Substitutions in a nanobody against a bacteriocin

The target is a bacteriocin, or possibly one domain of it: MKVRYAGESFYSGLGLTNGKVYVVDKKGPFYRIIDDSGEDYLYSKTNPAPLDGSSKGGYWNIVEY

The starting nanobody (VHH), numbered sequentially along its chain: QVQLVETGGGLVQPGGSLRLSCTASGFTFSDYKMNWVRQAPGKGLEWLSSISSDGITTTYADSVKGRFTISRDNAKNTLYLQMNSLQPDDTAVYFCARSGSPRHEIAFKYWGQGTQVTVSS

Folding the sequences together gives this model.
């Protein structure tokens, strides 16, 4: 499944970038994503946001089921 | 292998209190920032609180500030969330979560199975 992140890009370049498409696996309340760091992380399915509260994050648009 | 196990959930009346625990194994607990998040029925995940690896720096979401207190005991590999003044809107599954590394602390790598908290009269 592929989703596009829409929202504030993560400040470190280690998370999610606005407008970028990611391949995801569903893991309960999370998507498992190889993010901008090149490693797999878990992001909320509804309002992905940085854990340090540096932004309000964004949301997902499904682009391929 | 990393494990996180939440306990302490249950049924409580409005205005009540609960203390959640999260027992960690399979990693050096004292090296990692730890987090509490929750998922209410039919809603997305909500980040609640974070605590630095040494326990000194804490942060809270506005929705729980003043009512919830995060703490940790590095000698026992345990994370805590003290929840006071609970209201029906606090009903959710509560998860503890760890970041991937000290240098990538803005997303989860590991999370527990969750513990149910129900606030109902």
């Amino acid at each position: 499944m592929k989703v596009r992140y829409a929202g504030e890009s993560f400040y470190s370049g280690l998370g999610l970038t606005n407008g970028k498409v990611y391949v995801v696996d569903k893991k309960g309340p999370f998507y498992r994503i190889i993010d901008d760091s090149g490693e797999d992380y878990l992001y909320s399915k509804t309002n992905p946001a940085p854990l340090d509260g540096s932004s309000k994050g964004g949301y997902w648009n499904i682009v391929e089921y | 292998q990393v494990q996180l196990v939440e306990t302490g959930g249950g049924l409580v009346q409005p205005g009540g209190s609960l203390r959640l625990s999260c027992t960690a194994s399979g990693f050096t607990f004292s090296d990692y920032k730890m987090n509490w998040v929750r998922q209410a029925p039919g809603k997305g995940l909500e980040w609640l609180s974070s605590i630095s690896s040494d326990g000194i720096t804490t942060t809270y979401a506005d929705s729980v500030k003043g009512r919830f207190t995060i703490s940790r005991d590095n000698a026992k590999n345990t994370l805590y969330l003290q929840m006071n003044s609970l209201q029906p809107d606090d009903t959710a599954v509560y998860f503890c979560a760890r970041s991937g590394s000290p240098r990538h602390e803005i997303a989860f790598k590991y999370w527990g199975q969750g513990t149910q908290v129900t606030v109902s009269s």

All structures and effects on binding here are computed rather than measured, and may be mistaken.

Design 1. The substitution is I to N at position 106, in the binder's CDR3 loop. The isoleucine rests against target F10, Y11 and P50 and shares a backbone hydrogen bond with L51. The change is predicted to strengthen binding, and this design becomes the parent, on which further substitutions are made. Asparagine keeps all these contacts except the one with Y11. A polar side chain may suit this edge of the target better than a wholly hydrophobic one, though no new bond explains the gain.

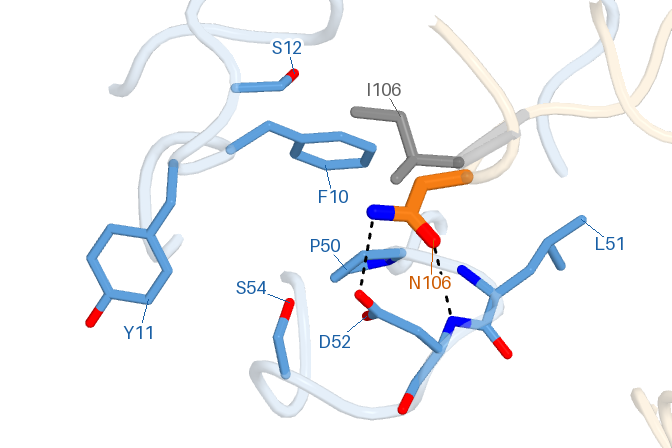
I to N at position 106, with the old side chain gray, the new one orange and target residues, including F10, Y11, P50 and L51, blue. In every panel, a dashed line is a polar contact in that particular model; the discussion ignores those that don't recur across predictions.

Design 2. K to R at position 109 replaces a CDR3 lysine that forms a salt bridge with target D40, hydrogen-bonds to its backbone and lies against Y41. By the model, this design is less likely to bind. It cannot be placed reliably on the target, so its contacts are unknown. Since the charge is conserved, the larger, flatter end of arginine may be the difficulty.

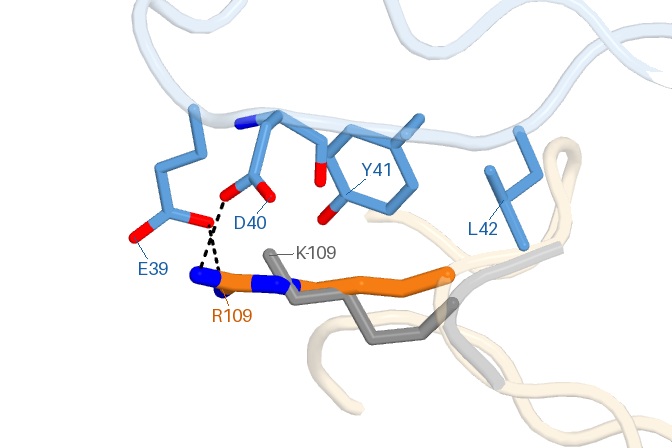
K to R at position 109, beside target E39, D40, Y41 and L42.

Design 3. H to L at position 104 alters a CDR3 residue that touches target L14 and Y41 and hydrogen-bonds to D35 and the L14 backbone. The modelled interface deteriorates sharply, and no dependable binding geometry emerges. Leucine offers hydrophobic bulk, but its side chain can make neither hydrogen bond, which suggests that the ring nitrogens of histidine are central to its role.

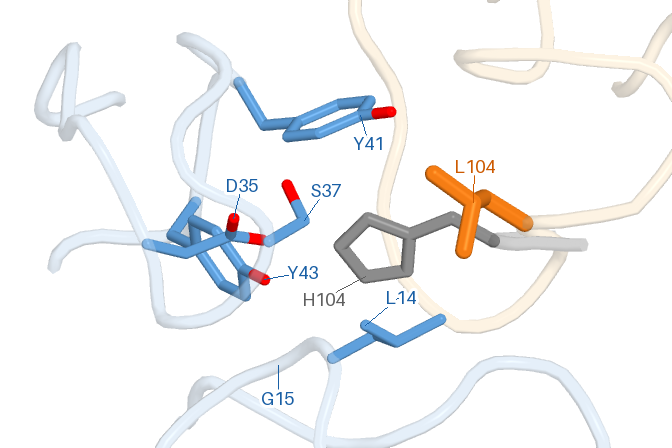
H to L at position 104, among target L14, D35 and Y41.

Design 4. The substitution is F to Y at position 108, where the CDR3 phenylalanine meets target F30 and L51 and pairs its backbone with that of L42, in a strand. The result is superior by the score, and Y108 joins N106 in the parent. Tyrosine makes the same contacts, so they do not explain the advantage of the added hydroxyl.

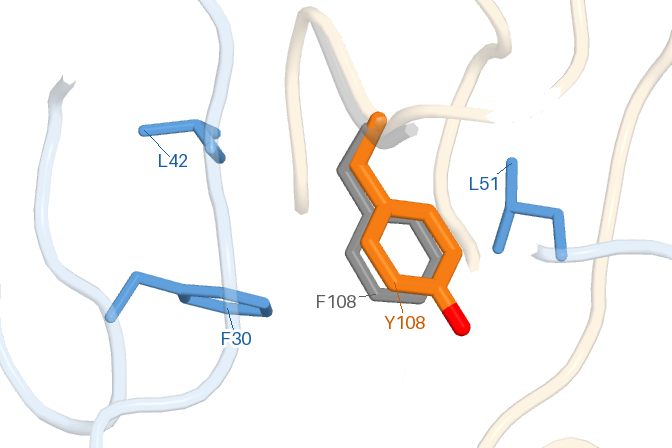
F to Y at position 108, with target F30, L42 and L51.

Design 5. Two CDR3 substitutions come together, E to P at position 105 and N to G at position 106. In the parent, E105 only grazes target L51, while N106 touches P50 and bonds to the L51 backbone. The pair is expected to hurt greatly. Both new residues reach target Y11, and the binder's framework gains contacts with L51 and S44. However, binder H104 no longer rests on L14, Y108 leaves F30, and K109 loses its bond to the D40 backbone. Altered loop flexibility may shift the whole fit, but neither substitution can be singled out.

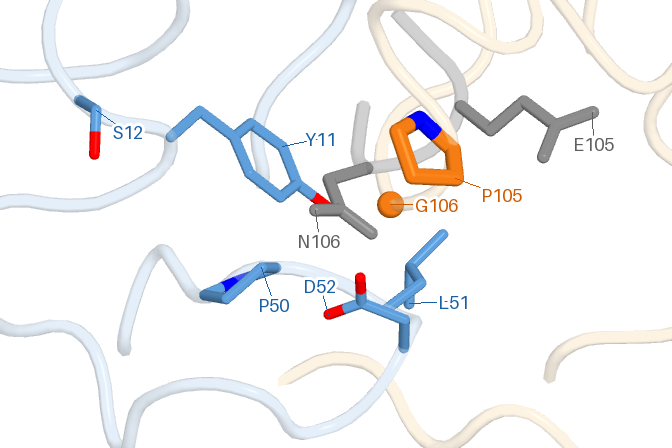
E to P at position 105 and N to G at position 106, near target Y11, P50 and L51.

Design 6. K to R at position 109 is made again, now alongside Y108, with the parent's lysine still holding target D40 and Y41. Predicted binding weakens markedly. Arginine retains those interactions and even adds a salt bridge to target E39, so the contacts do not account for the loss. An extra charge pair need not mean a better fit.

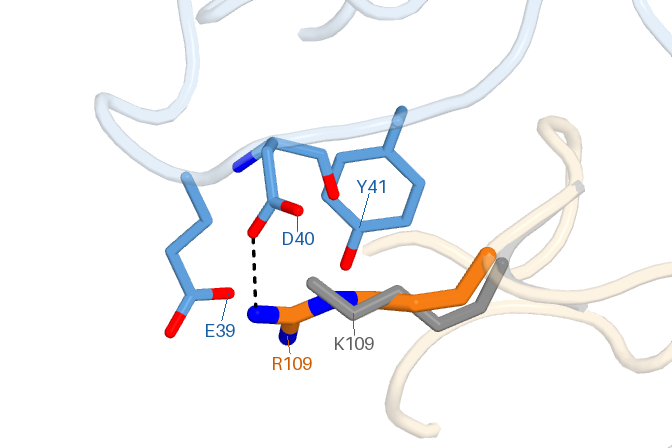
K to R at position 109, facing target E39, D40 and Y41.

Design 7. N to G at position 106, on its own, removes the side chain from a residue that touches target P50 and bonds to the L51 backbone. The model rates the design much less likely to bind and gives it no trustworthy placement. Glycine can still form backbone hydrogen bonds, so the cost probably lies in lost packing or a looser loop. This substitution does not need the proline of design 5 to do damage.

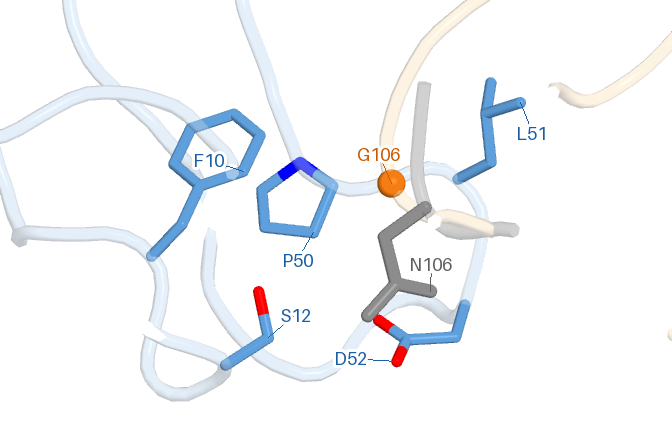
N to G at position 106, with target F10, P50, L51 and D52.

Design 8. R to W at position 103 changes a CDR3 residue in only faint contact with target L14. The design is inferior by the score. Tryptophan engages L14 no more than arginine does, so the loop probably trades a well-solvated charge for a large ring with nowhere to bury itself.

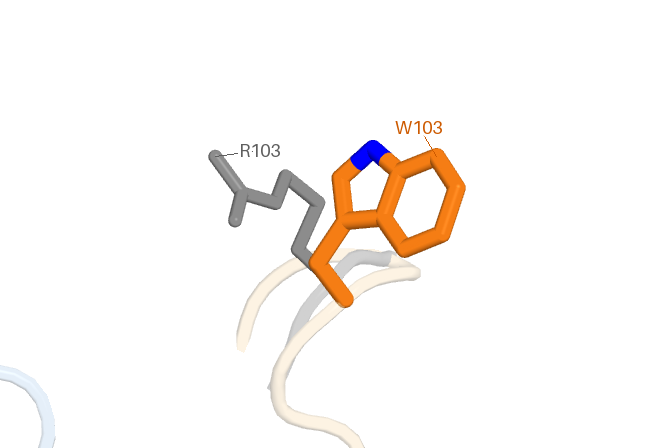
R to W at position 103, with no target residue near enough to be drawn.

Design 9. A to G at position 107 removes a CDR3 methyl group that sits against target Y41 and Y43. The substitution is predicted to weaken binding. Glycine merely brushes these tyrosines and L51, and a new salt bridge from binder K109 to target E39 does not compensate. The two aromatic rings appear to need a side chain against them.

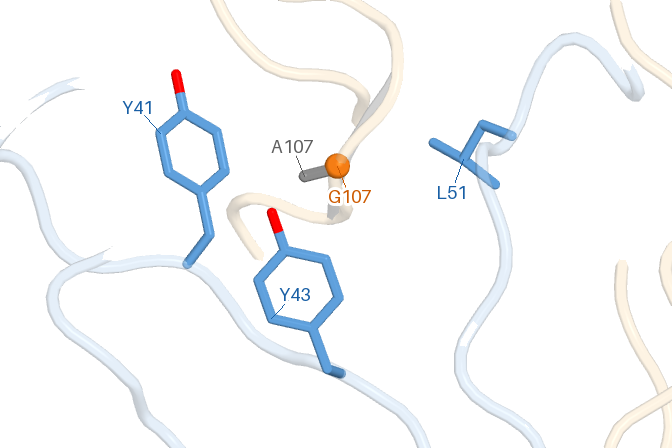
A to G at position 107, next to target Y41, Y43 and L51.

Design 10. In CDR1, K to S at position 33 shortens a residue that just reaches target D52. The modelled interface deteriorates, and the parent keeps its lysine. Serine has no lasting contact with the target. Even a loosely placed positive charge may offer useful attraction to the aspartate.

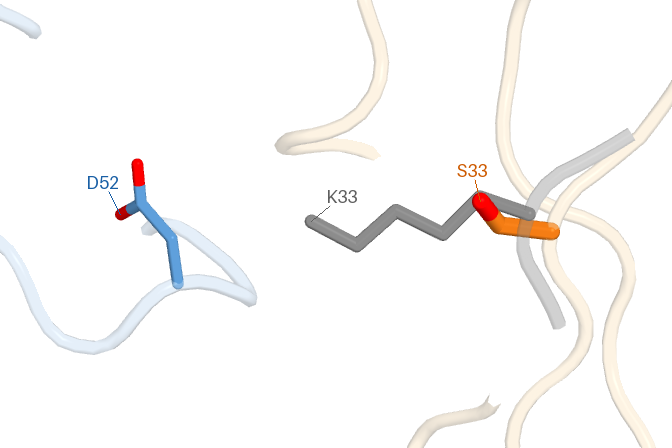
K to S at position 33, with target D52.

Design 11. N to G at position 106 is combined with Y to F at position 108. The asparagine contacts target P50 and L51, and the tyrosine contacts F30, L51 and the L42 backbone. By the score the design is far inferior, and its position on the target is uncertain. This agrees with designs 4 and 7, in which phenylalanine and glycine are each the poorer choice.

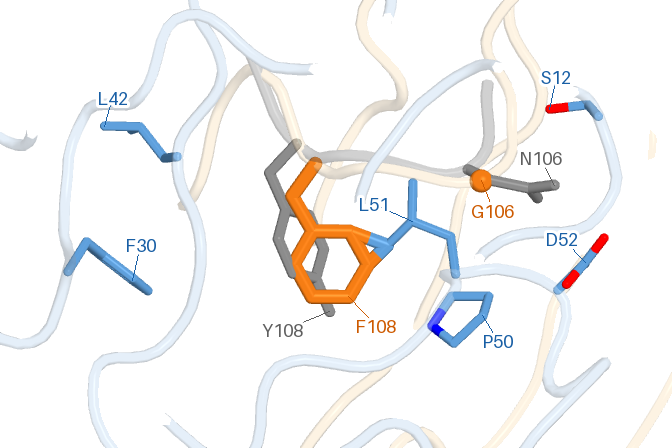
N to G at position 106 and Y to F at position 108, with target F30, L42, P50 and L51.

Design 12. A to T at position 107 enlarges the side chain lying against target Y41 and Y43. The modelled interface improves, and the parent now carries N106, T107 and Y108. Threonine touches the same two rings. Its branched side chain plausibly covers them more fully, consistent with the order of glycine, alanine and threonine at this position.

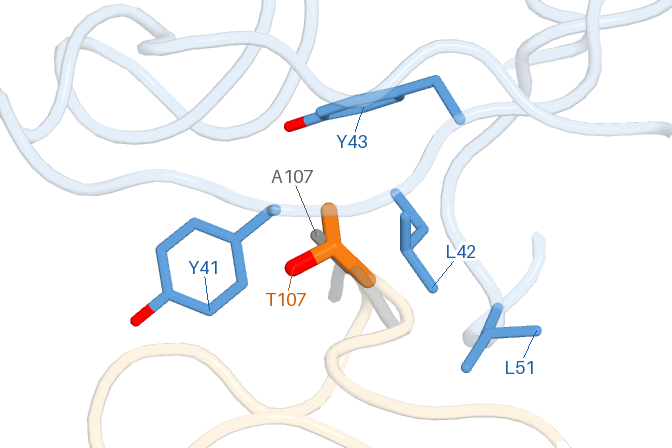
A to T at position 107, beside target Y41, L42, Y43 and L51.

Design 13. E to L at position 105 replaces the glutamate that skims target L51. The substitution is predicted to weaken binding severely. Leucine remains just as peripheral, while in the binder's framework L45 gains a backbone hydrogen bond to target N47 and F95 meets P29. These contacts do not explain the loss. Glutamate may matter for the loop's solvation, charge balance or shape.

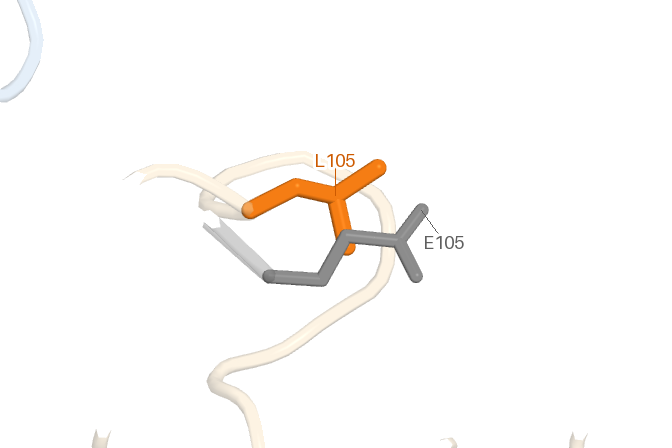
E to L at position 105, with no target residue within drawing distance.

Design 14. E to L at position 105 is paired with K to R at position 109, altering both the marginal contact with target L51 and the hold on D40 and Y41. The combination is expected to hurt badly, and no reliable complex is obtained. Each substitution is unfavorable alone, and there is no sign that either offsets the other.

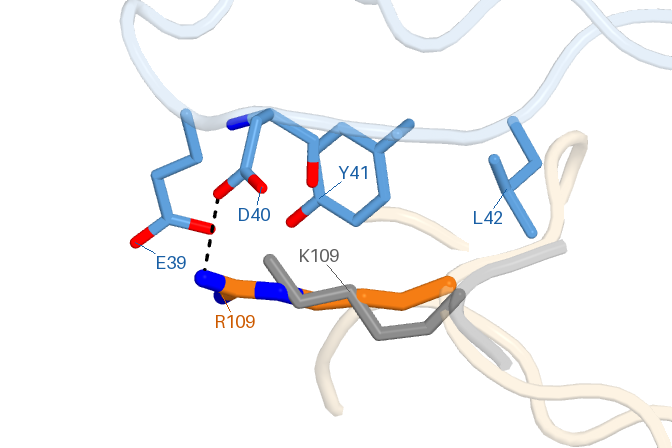
K to R at position 109, near target E39, D40, Y41 and L42.

Design 15. E to L at position 105 comes with N to H at position 106. E105 lies at the fringe of target L51, while in the current parent N106 touches Y11, P50 and D52 and hydrogen-bonds to D52 and the L51 backbone. The design is far less likely to bind, by the model, and its contacts cannot be assigned. Because L105 alone causes a large loss, little can be concluded about histidine.

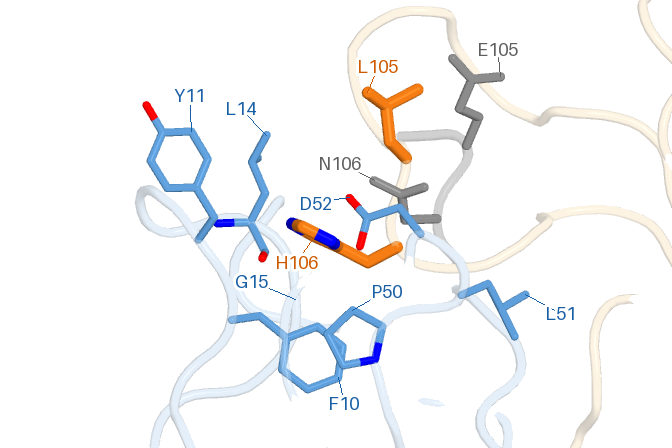
E to L at position 105 and N to H at position 106, among target Y11, P50, L51 and D52.

Design 16. S to G at position 99 changes a residue early in CDR3 that has only a glancing contact with target L51. The modelled interface deteriorates greatly. Glycine makes no persistent contact, although binder L45 gains a backbone hydrogen bond to target N47. So small a change in contacts hardly explains the result, and serine may instead help to keep the loop in shape.

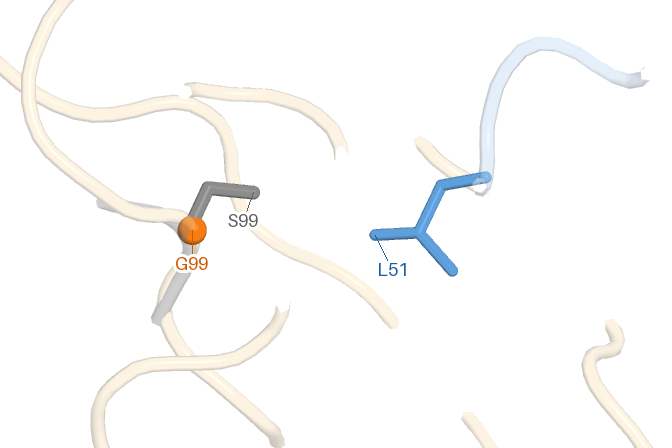
S to G at position 99, with target L51.

Design 17. Y to F at position 108 takes the hydroxyl from a ring that now lies against target F30, L42 and L51. This reversal is far inferior by the score. Phenylalanine keeps F30, L51 and the backbone bond to L42, but its packing against L42 disappears. That may contribute to the loss, and together with design 4 the result points to a preference for tyrosine in two different backgrounds.

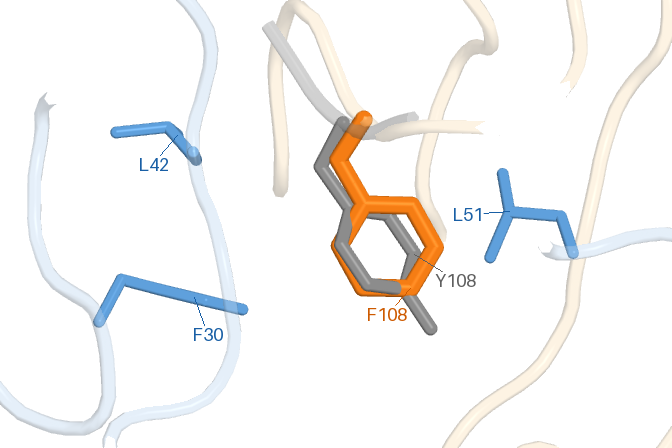
Y to F at position 108, beside target F30, L42 and L51.

Design 18. The substitutions, both in CDR3, are S to R at position 101 and T to V at position 107. The serine has no regular partner on the target, and the threonine rests on Y41 and Y43. Together they are expected to help, and both pass into the parent. R101 forms a salt bridge with target E39, V107 keeps both tyrosines, and binder N106 settles against L51. Valine has nearly the shape of threonine without the hydroxyl, which may suit an aromatic surface, but its effect cannot be separated from that of arginine.

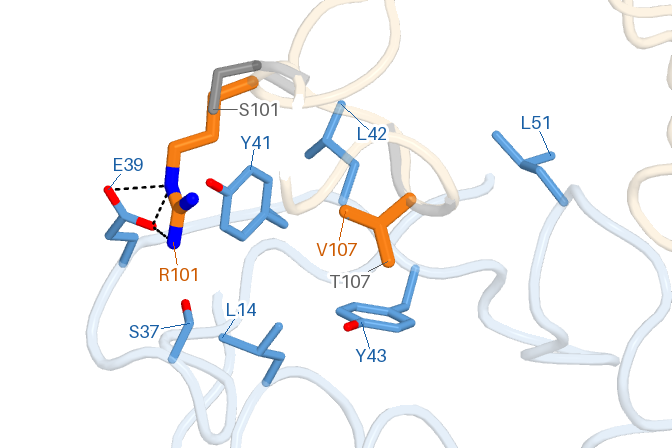
S to R at position 101 and T to V at position 107, with target E39, Y41, Y43 and L51.

Design 19. K to Q at position 109 neutralizes the residue that pairs with target D40 and leans on Y41. Binding is predicted to weaken, and the parent stands. Glutamine keeps the Y41 contact but loses both the salt bridge and the hydrogen bond to the D40 backbone. Taken with the arginine designs, this suggests that the site favors both the charge and the shape of lysine.

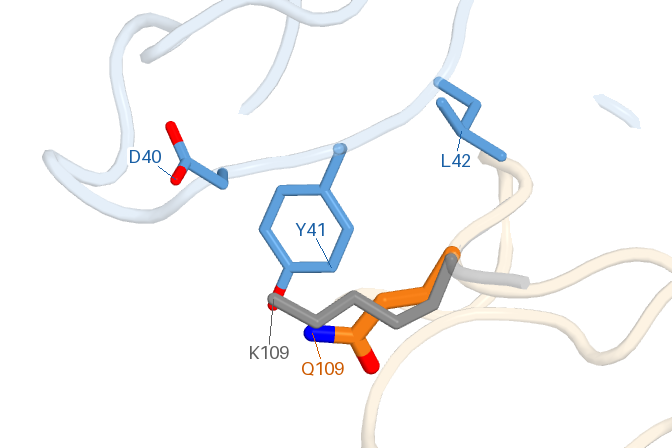
K to Q at position 109, next to target D40, Y41 and L42.

The best overall is design 18, which carries R101, N106, V107 and Y108. By the model it is much more likely to bind than the starting nanobody, and its interface is predicted with confidence.

Its sequence is: QVQLVETGGGLVQPGGSLRLSCTASGFTFSDYKMNWVRQAPGKGLEWLSSISSDGITTTYADSVKGRFTISRDNAKNTLYLQMNSLQPDDTAVYFCARSGRPRHENVYKYWGQGTQVTVSS

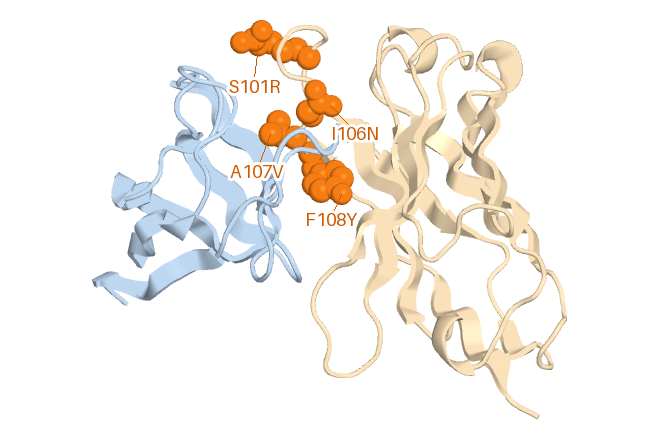
The whole final complex, with the target pale blue, the binder pale orange and the side chains that differ from the start as orange spheres.

The predictions favor a binder whose CDR3 runs along the target strand from E39 to Y43, held by backbone hydrogen bonds from position 108 to target L42 and from position 106 to L51 in a nearby loop. Position 108 does best as tyrosine, against target F30, L42 and L51, and position 107 as a small branched residue, threonine or valine, against Y41 and Y43. In the binder's framework, L45 and W111 cover target P29 and F30 and W47 meets L51, although none of these is tested by substitution.

Around this core, the predictions favor specific polar side chains: histidine at 104 for target D35 and the L14 backbone, lysine at 109 for D40, and asparagine at 106, which in the final complex hydrogen-bonds to Y11 and D52. Arginine at 101 adds a salt bridge to target E39, but is supported only in combination with V107.

They disfavor glycine at binder positions 99, 106 and 107, tryptophan at 103, leucine at 104 or 105, and arginine or glutamine at 109. Binder K33, S99, R103 and E105 are best retained on this evidence, since a residue that makes little contact with the target is not necessarily free to change.